# A Nanobody Facing a DUF3846 Domain: Reading the Interface Residue by Residue

What does the binder see when it looks at this target? It sees a greasy hollow, floored by strands and edged by helices, with an aromatic ring and a cluster of acids on one side and the chain's tail on the other. The target is a DUF3846 domain-containing protein from Hyphomicrobiales. Every structure and every verdict here comes out of computer prediction; nothing has been measured at the bench.

The target's sequence: MMPGTMIFIDTDGHRDERTLKAAPKLEELQKMVGGYIQLVPLFSRVAHSSGMQKCVVLCNEDGKNLNMPLNREATRLWQLSAGKAPIQDVLVGPIVILFGDPSFMEAL
The starting nanobody's sequence: QVQLVESGGGLVQPRGSLRLSCAASGFTEYVLYMSWYRQAPGKEREMVSTIRIRSGRTNYSDSVKGRFTISRDNAKNTVYLHMNSLKPEDTAVYYCNARKLAHEPWGQGTQVTVSS

Modelled complex:
Amino acid sequence: MMPGTMIFIDTDGHRDERTLKAAPKLEELQKMVGGYIQLVPLFSRVAHSSGMQKCVVLCNEDGKNLNMPLNREATRLWQLSAGKAPIQDVLVGPIVILFGDPSFMEAL
Amino acid sequence: QVQLVESGGGLVQPRGSLRLSCAASGFTEYVLYMSWYRQAPGKEREMVSTIRIRSGRTNYSDSVKGRFTISRDNAKNTVYLHMNSLKPEDTAVYYCNARKLAHEPWGQGTQVTVSS
């Protein structure tokens, strides 16, 4: 069993970070993003106190159609992950960032 | 992990029909969507159709809209591509693909040949 990290970032600035013993259930992730899940493209790295981490980032697949608010912090982190590649889009609604040891990530 | 096995390819006459199957086995809990792609000789692999597992929402490339239908049998973890009004331009190897959170497995492909 190897730990993973889950970072939740809401649109109002609320941020929550948890250490997980196992990969979260898909239903829990759906509740956190408020609906069905979209994988955010080109958002594969995040700076963390433990160093630069390879990650996956999840958002609501219908967030824009549901008029969810802009997530400024998530959008900023997305642009940083893309580096010099321009991101011509924004993230709306809450997001979830997952990263961890290879065994944690293999379960996803 | 997830293994994907395509079947149902073959030789068919123009304006004919064919049904492809993609059976998923293994750890399928994190599959967000499954897709059909195709690759004709000398061309890049292109998306044909996608189905979102939870919502059931479907998408189609313009070249197949109205002729192809993607569907899913939840009980069997199987996705189908129903191909109607087939044209010689549809000749390709058809691949099944699944998008998980951190992985994107592919099937081996099945050949569809539409003879002119």
């Amino acid at each position: 069993m190897m730990p993973g990290t889950m970072i939740f970032i809401d649109t109002d600035g609320h941020r929550d970070e948890r250490t997980l013993k196992a990969a979260p259930k898909l239903e829990e992730l759906q509740k956190m993003v408020g609906g069905y899940i979209q994988l955010v493209p080109l958002f594969s790295r995040v700076a963390h106190s433990s160093g630069m981490q390879k990650c996956v980032v999840l958002c609501n697949e219908d967030g824009k159609n549901l008029n969810m608010p802009l997530n400024r912090e998530a959008t900023r982190l997305w642009q940083l992950s893309a580096g010099k590649a321009p991101i011509q889009d924004v993230l709306v609604g809450p997001i979830v960032i997952l990263f961890g040891d290879p065994s944690f990530m293999e379960a996803l | 992990q997830v293994q994907l096995v395509e079947s149902g390819g073959g030789l068919v006459q123009p304006r004919g029909s064919l049904r492809l199957s993609c059976a998923a086995s293994g750890f399928t809990e994190y599959v967000l969507y499954m897709s059909w792609y195709r690759q004709a000789p000398g061309k890049e692999r292109e998306m044909v159709s996608t189905i979102r597992i939870r919502s059931g929402r479907t998408n189609y490339s313009d070249s197949v809209k109205g002729r192809f239908t993607i569907s899913r049998d939840n009980a069997k973890n199987t996705v189908y591509l129903h191909m109607n009004s087939l044209k010689p331009e549809d000749t390709a190897v058809y691949y099944c693909n699944a998008r998980k959170l951190a992985h994107e497995p592919w099937g081996q492909g099945t050949q569809v040949t539409v003879s002119s």

Residues are counted straight along each chain, not by an antibody numbering scheme. On the target, Leu26 and Leu29 lie in a helix, Ile37, Leu39, Val56 and Leu58 in strands, and Tyr36, Glu61 and Leu108 in loops. The binder brings CDR3 to the greasy floor and Leu108, CDR2 to Tyr36 and Glu61, and CDR1 to the edge near Pro24 and Leu26. The starting design is our first incumbent.

## CDR3 on the greasy floor, CDR2 beside the acids

How should the R54A + R57N + K100Y + L101F mutant rank against the incumbent? In CDR2, the binder's Arg54 lies against target Tyr36, and Arg57 forms salt bridges with Glu61 and Asp62. In CDR3, Lys100 rests on Leu108, while Leu101 fills the space by Leu58 and Leu108 and pairs backbone to backbone with Leu108. The mutant is predicted to rank far below. The model finds no dependable way to seat it, so there are no new contacts to read. Losing the charge of Arg57 and enlarging Leu101 may both hurt, but four mutations came together and none can be blamed alone.

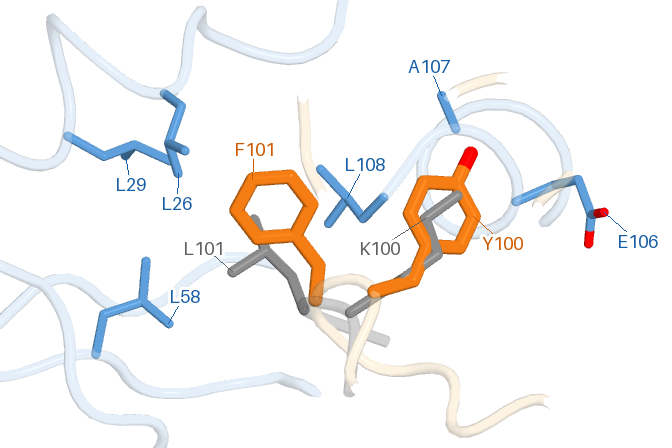
L101F + K100Y laid onto the earlier design's pose, with the old side chains gray, the new ones orange, and target residues including Leu58, Glu106 and Leu108 blue. Throughout, dashed lines are the polar contacts of just the one model drawn; only those that persist from model to model count as bonds in the text.

If we make H103K, do we lose affinity? The binder's His103, late in CDR3, hydrogen-bonds to the backbone of target Met105 and Glu106 and rests against Glu106. Yes, affinity is predicted to fall, plainly though not drastically. Lys103 gains a salt bridge with Glu106 but gives up the backbone hydrogen bonds, and Arg52 loses its hydrogen bond to Gln38. The new charge pair probably doesn't repay what is lost.

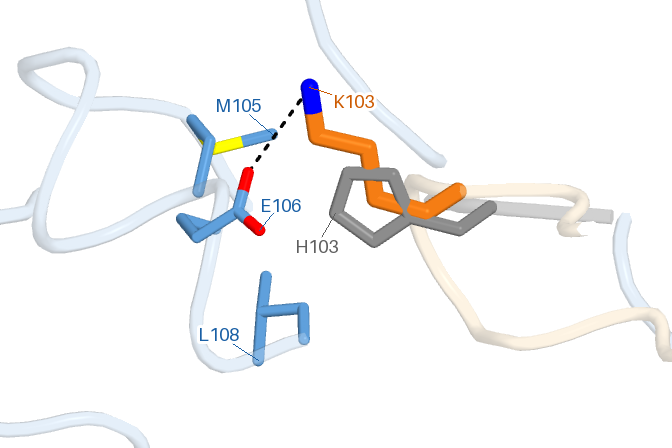
H103K, drawn with target residues Met105, Glu106 and Leu108.

If the binder carried R54Q + L101I, would it hold the target more strongly? Here Arg54 leans on Tyr36, and Leu101 sits against Leu58 and Leu108. No, it is expected to weaken, and by a large margin. The prediction settles on no reliable arrangement. Both replacements look mild on paper, so the contacts don't explain the size of the drop, and the pair can't be untangled here.

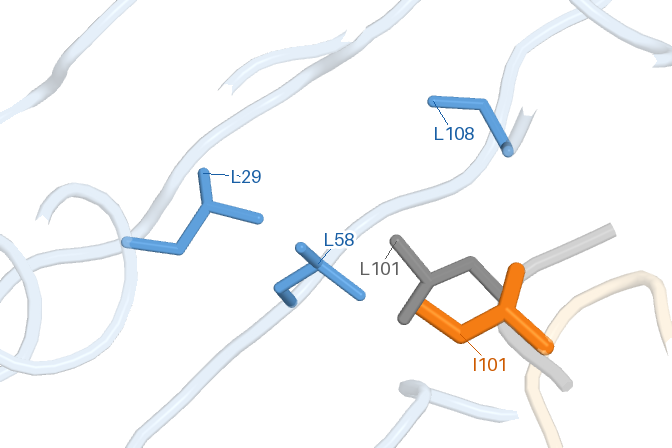
L101I, drawn with target residues Leu29, Leu58 and Leu108.

Suppose the budget covers only mutants that improve binding: does F27Y + R52N + R57G + L101I qualify? Phe27 in CDR1 has no steady contact with the target. Arg52 hydrogen-bonds to Gln38 and forms a salt bridge with Glu61, Arg57 pairs with Glu61 and Asp62, and Leu101 holds its greasy place. It doesn't qualify; computed binding drops steeply, and again no trustworthy pose emerges. Two positive charges facing target acids vanish at once, a likely part of the trouble, though the group hides each share.

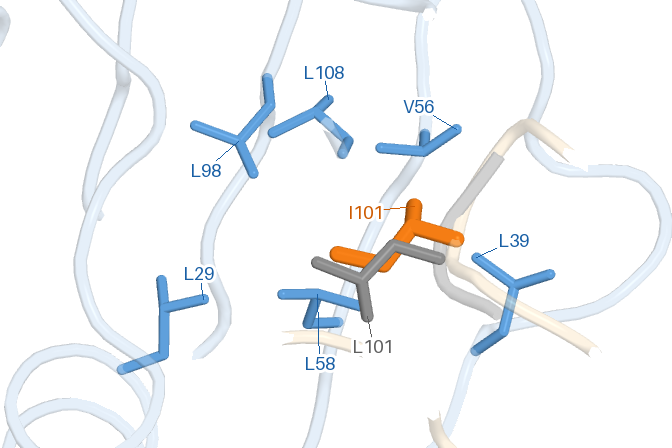
L101I, drawn with target residues including Leu39, Val56, Leu58 and Leu108.

## The CDR2 turn and the neighbours of Glu61

Is the S55G mutant expected to keep, gain or lose binding? The binder's Ser55 sits in CDR2, touching Tyr36 and hydrogen-bonding to Glu61. It is predicted to gain, by a clear step, and this single mutation is carried forward. Gly55 itself only grazes Tyr36, and Arg52 loses its hydrogen bond to Gln38. Yet in CDR1, Glu29 and Tyr30 now rest on Lys25, and Tyr30 adds a hydrogen bond to the backbone of Ala23. The benefit seems to arise in CDR1 rather than at position 55; why it spreads there, the contacts don't say.

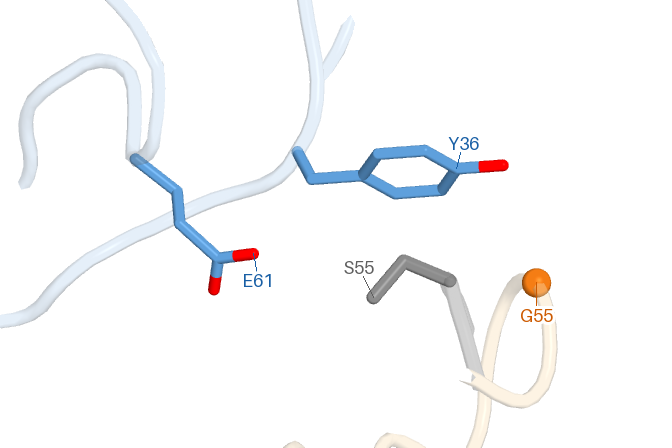
S55G, drawn with target residues Tyr36 and Glu61.

Where does V31I + Y33T + G55S + R57S rank against this new incumbent? In CDR1, Val31 brushes Leu26 and Tyr33 hydrogen-bonds to Glu61; in CDR2, Arg57 still bridges to Glu61 and Asp62. It is modelled far below. Ser55 regains its contact with Tyr36, but Ile31, Thr33 and Ser57 all lack steady contacts, and Glu29 and Tyr30 slip off Lys25. The acids lose two polar partners together, which plausibly matters most, though no one mutation is isolated.

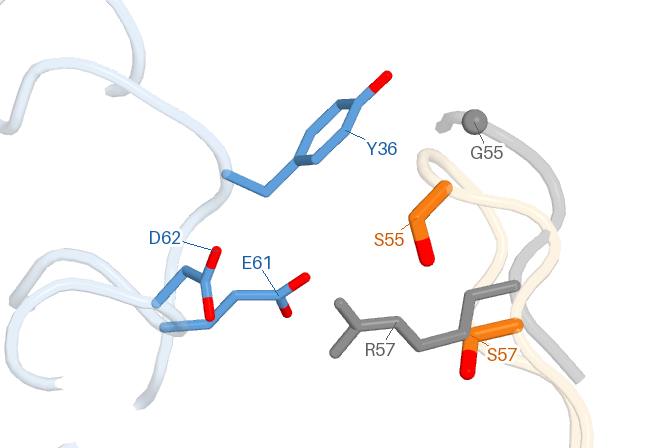
G55S + R57S, drawn with target residues Tyr36, Glu61 and Asp62.

If we make R54Q + G55S + R99Q + L101I, do we lose affinity? In the incumbent, Arg54 lies against Leu26 and Tyr36, Arg99 in CDR3 rests along Leu39, and Leu101 now reaches Leu26 as well as Leu58 and Leu108. Yes, affinity is predicted to fall sharply, with no settled pose to inspect. Gln99 is shorter and uncharged, so it may cover Leu39 less well, but that is only one of four suspects.

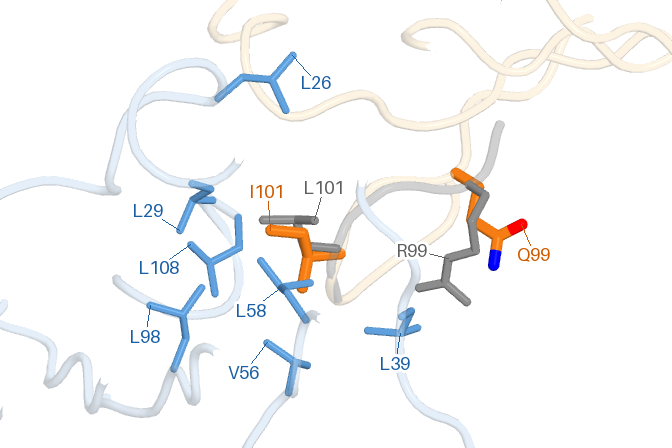
L101I + R99Q, drawn with target residues including Leu26, Leu39, Leu58 and Leu108.

Would Y33D, on its own, make the binding stronger? Tyr33 is the CDR1 residue that hydrogen-bonds to target Glu61. No, it is expected to weaken binding greatly. Asp33 makes no steady contact, Arg57 loses its salt bridge with Glu61, and contacts from Glu29 to Lys25 and from Leu32 to Leu39 disappear. The likely reason is charge: a negative residue is placed near a negative one, and like repels like.

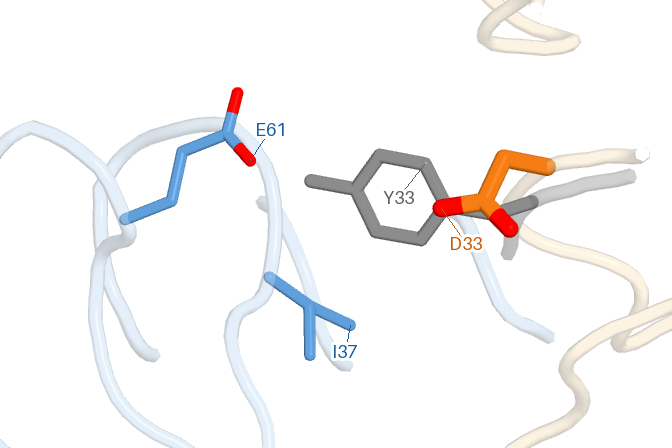
Y33D, drawn with target residues Ile37 and Glu61.

Does R52V + R54V earn a place in a budget reserved for improvements? Arg52 touches Tyr36 and bridges to Glu61, while Arg54 covers Leu26 and Tyr36. It doesn't; computed binding goes down by a wide margin, and the model can't place the mutant reliably. Valine is greasy and uncharged, so it can't answer Glu61 as Arg52 does. How much Arg54 contributes stays unresolved.

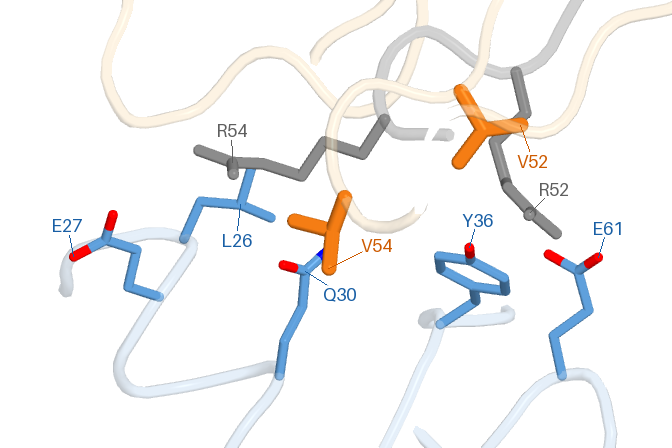
R54V + R52V, drawn with target residues including Leu26, Gln30, Tyr36 and Glu61.

## Leu101 and the strand floor

Should we expect L101M to keep, gain or lose binding? Leu101, at the heart of CDR3, touches Leu26, Leu58 and Leu108 and shares backbone hydrogen bonding with Leu108. It is likely to lose some: the prediction is plainly worse, not disastrous. Met101 keeps the backbone pairing and trades Leu26 for Leu29. Gln1 gains a hydrogen bond to the backbone of Glu106, but CDR1 contacts with Lys25, Leu39 and Leu108 are lost. Methionine is greasy too, so its longer, more flexible chain is perhaps a poorer fit.

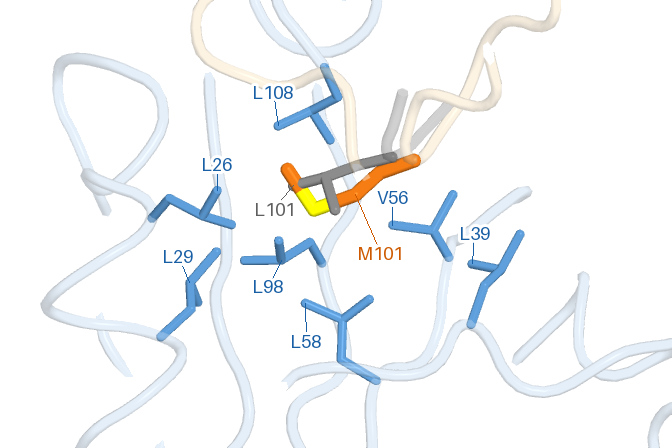
L101M, drawn with target residues including Leu26, Leu29, Leu58 and Leu108.

How does V31I + Y33I + G55S + L101I compare with the incumbent? Val31 brushes Leu26, Tyr33 hydrogen-bonds to Glu61, Gly55 grazes Tyr36, and Leu101 fills its pocket. It is predicted to rank about level, so the incumbent stays. Ile101 keeps the backbone pairing and touches Ile37, Val56, Leu58 and Leu108. Ile33 leaves Glu61, but Ser55 hydrogen-bonds to it, which may compensate. So L101I, present in several failed groups, isn't ruinous in every setting.

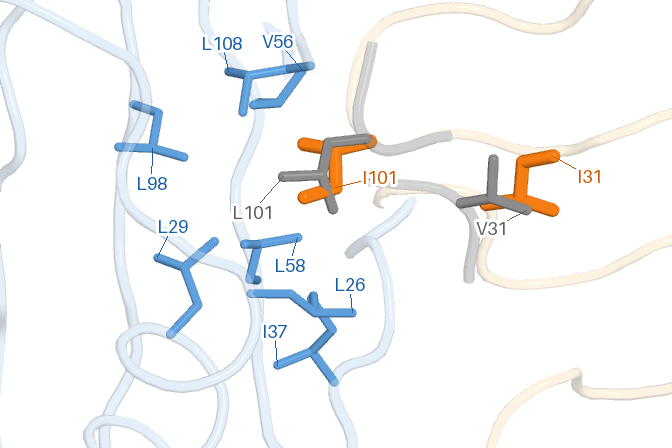
L101I + V31I, drawn with target residues including Leu26, Ile37, Val56, Leu58 and Leu108.

If we make L101N alone, is affinity lost? The same greasy contacts with Leu26, Leu58 and Leu108 are at stake. Yes, a large loss is predicted, and no dependable pose survives. Asparagine is close to leucine in size but polar, so burying it among leucines probably costs too much.

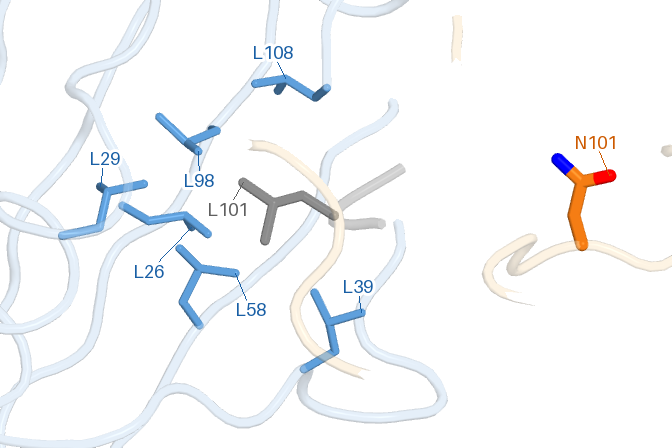
L101N laid onto the earlier design's pose, with target residues including Leu26, Leu39, Leu58 and Leu108.

## All three loops against the rim and the tail

Would Y30F + V31L + R57H + A102V strengthen the grip? Tyr30 hydrogen-bonds to the backbone of Ala23 and Pro24 and touches Lys25, Leu26, Ala107 and Leu108. Val31 brushes Leu26, Arg57 bridges to the acids, and Ala102 in CDR3 pairs with Leu108 through its backbone. No, binding is modelled as far weaker, with no stable placement. Phe30 lacks the hydroxyl needed for Tyr30's side-chain hydrogen bonds, a possible factor among four.

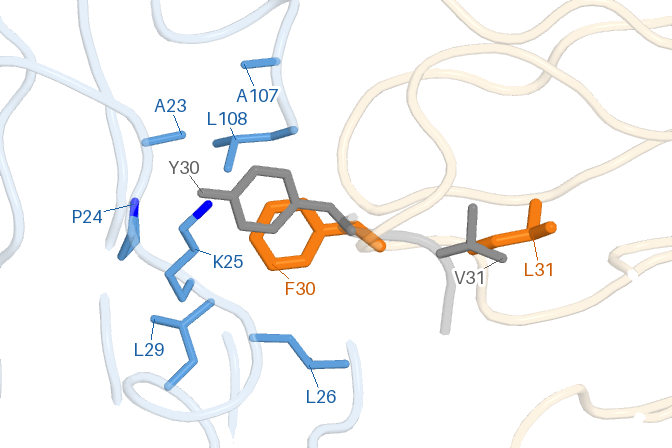
Y30F + V31L, drawn with target residues including Pro24, Lys25, Leu26 and Leu108.

Can Y33L + R52Y + L101I + H103F be funded as an improvement? Tyr33 and Arg52 both engage Glu61, Leu101 sits in the greasy pocket, and His103 hydrogen-bonds to the backbone of Met105 and Glu106. It can't; predicted binding falls heavily, and the pose dissolves. Phe103 can't replace His103's side-chain hydrogen bonds, and Tyr52 carries no positive charge for Glu61. Either could contribute.

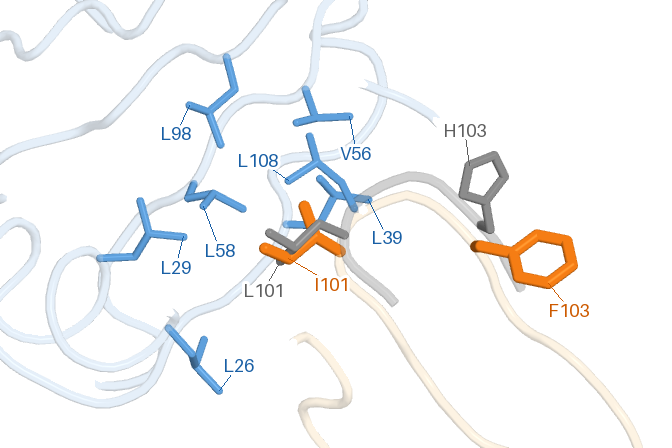
L101I + H103F, drawn with target residues including Leu26, Val56, Leu58 and Leu108.

What becomes of binding with R52G + R54Q + L101F + H103N: kept, gained or lost? The mutations strike Arg52's bridge to Glu61, Arg54's cover over Leu26 and Tyr36, Leu101's greasy contacts and His103's backbone hydrogen bonds. It is likely lost, by a large predicted margin, with no arrangement the model trusts. Gly52 has no side chain with which to reach Glu61, one probable cause in a crowded group.

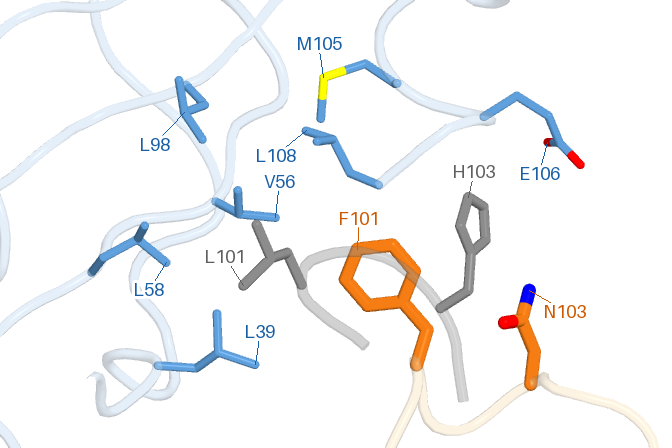
L101F + H103N laid onto the earlier design's pose, with target residues including Leu58, Met105, Glu106 and Leu108.

## The tips of CDR1 and CDR2

Where should T28S + R54Q stand relative to the incumbent? Thr28 in CDR1 has no steady contact, and Arg54 lies over Leu26 and Tyr36. The mutant is predicted to stand above, by a clear step, and both mutations are carried forward. Gln54 keeps Tyr36 and hydrogen-bonds to Gln30, while Glu29 picks up Leu26. Tyr30 loses Ala23 and Lys25, and Leu32 loses Leu39. An uncharged polar side chain seems to suit Gln30, though Ser28, still without contact, can't be excluded as a contributor.

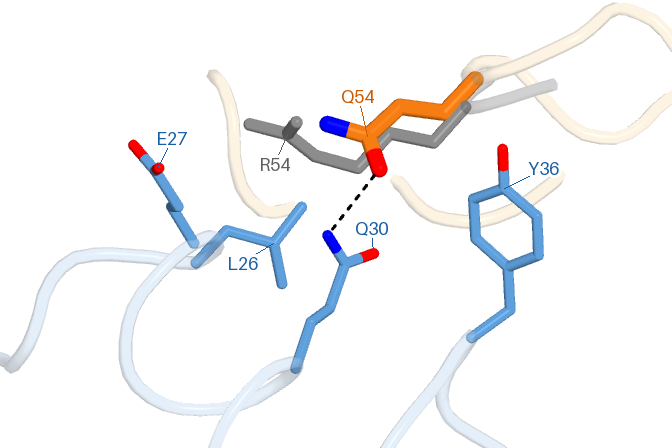
R54Q, drawn with target residues Leu26, Glu27, Gln30 and Tyr36.

If we make Y30I + I53L + G55S + R57K, do we lose affinity? Tyr30 touches Ala23, Pro24, Ala107 and Leu108 and hydrogen-bonds to the backbone of Pro24. Ile53 in CDR2 has no steady contact, Gly55 grazes Tyr36, and Arg57 bridges to Glu61 and Asp62. No, we are predicted to gain it, clearly, and all four mutations are carried forward. Ile30 rests on Leu26, Ser55 is back against Tyr36, Leu32 reaches Leu39, and Gln54 adds Leu26 and a hydrogen bond from its own backbone to Tyr36. Lys57 makes no steady contact but keeps a positive charge near the acids, which may help. The credit belongs to the group.

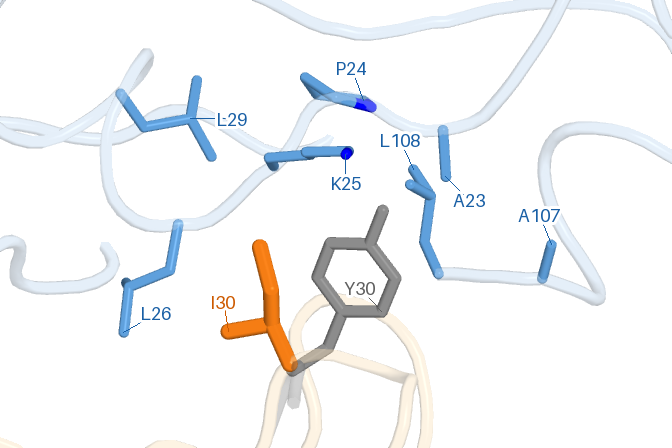
Y30I, drawn with target residues including Pro24, Leu26, Leu29 and Leu108.

This last incumbent is the best design overall, predicted to bind far better than the start. It differs by T28S, Y30I, I53L, R54Q and R57K; position 55 is serine again.

The final nanobody's sequence: QVQLVESGGGLVQPRGSLRLSCAASGFSEIVLYMSWYRQAPGKEREMVSTIRLQSGKTNYSDSVKGRFTISRDNAKNTVYLHMNSLKPEDTAVYYCNARKLAHEPWGQGTQVTVSS

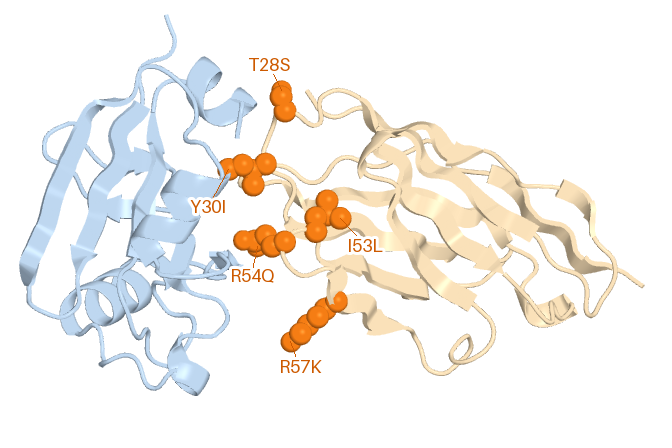
The whole final complex, with the target pale blue, the binder pale orange, and the side chains that differ from the start shown as orange spheres.

## What this target wants from a binder

The predictions favor a greasy residue at 101, set among Leu58 and Leu108. Leucine is the safest choice: asparagine alone is predicted to be very costly and methionine moderately so, phenylalanine appears only in failing groups, and isoleucine holds level in one group but fails in four.

Near Glu61, they favor positive charge. Arg52 keeps its salt bridge in the final design, and every group that replaces it fares badly. At 57, lysine appears in a winning group, while asparagine, glycine, serine and histidine appear only in losing ones. An acid at 33 is best avoided; isoleucine there is tolerated in one group.

Facing Gln30 and Tyr36, glutamine at 54 looks favorable in the later settings, despite failing in earlier combinations. Position 55 accepts glycine or serine, depending on its surroundings. At 30, isoleucine against Leu26 belongs to a winning group, so tyrosine's hydrogen bond seems dispensable there.

At 103, histidine's hydrogen bonds to the target's backbone are worth keeping: lysine alone is predicted to be worse, even with its salt bridge, and phenylalanine and asparagine appear only in failing groups. Arg99, Lys100 and Ala102 keep their contacts in the final design, but their replacements were never tried alone, so their individual worth remains open.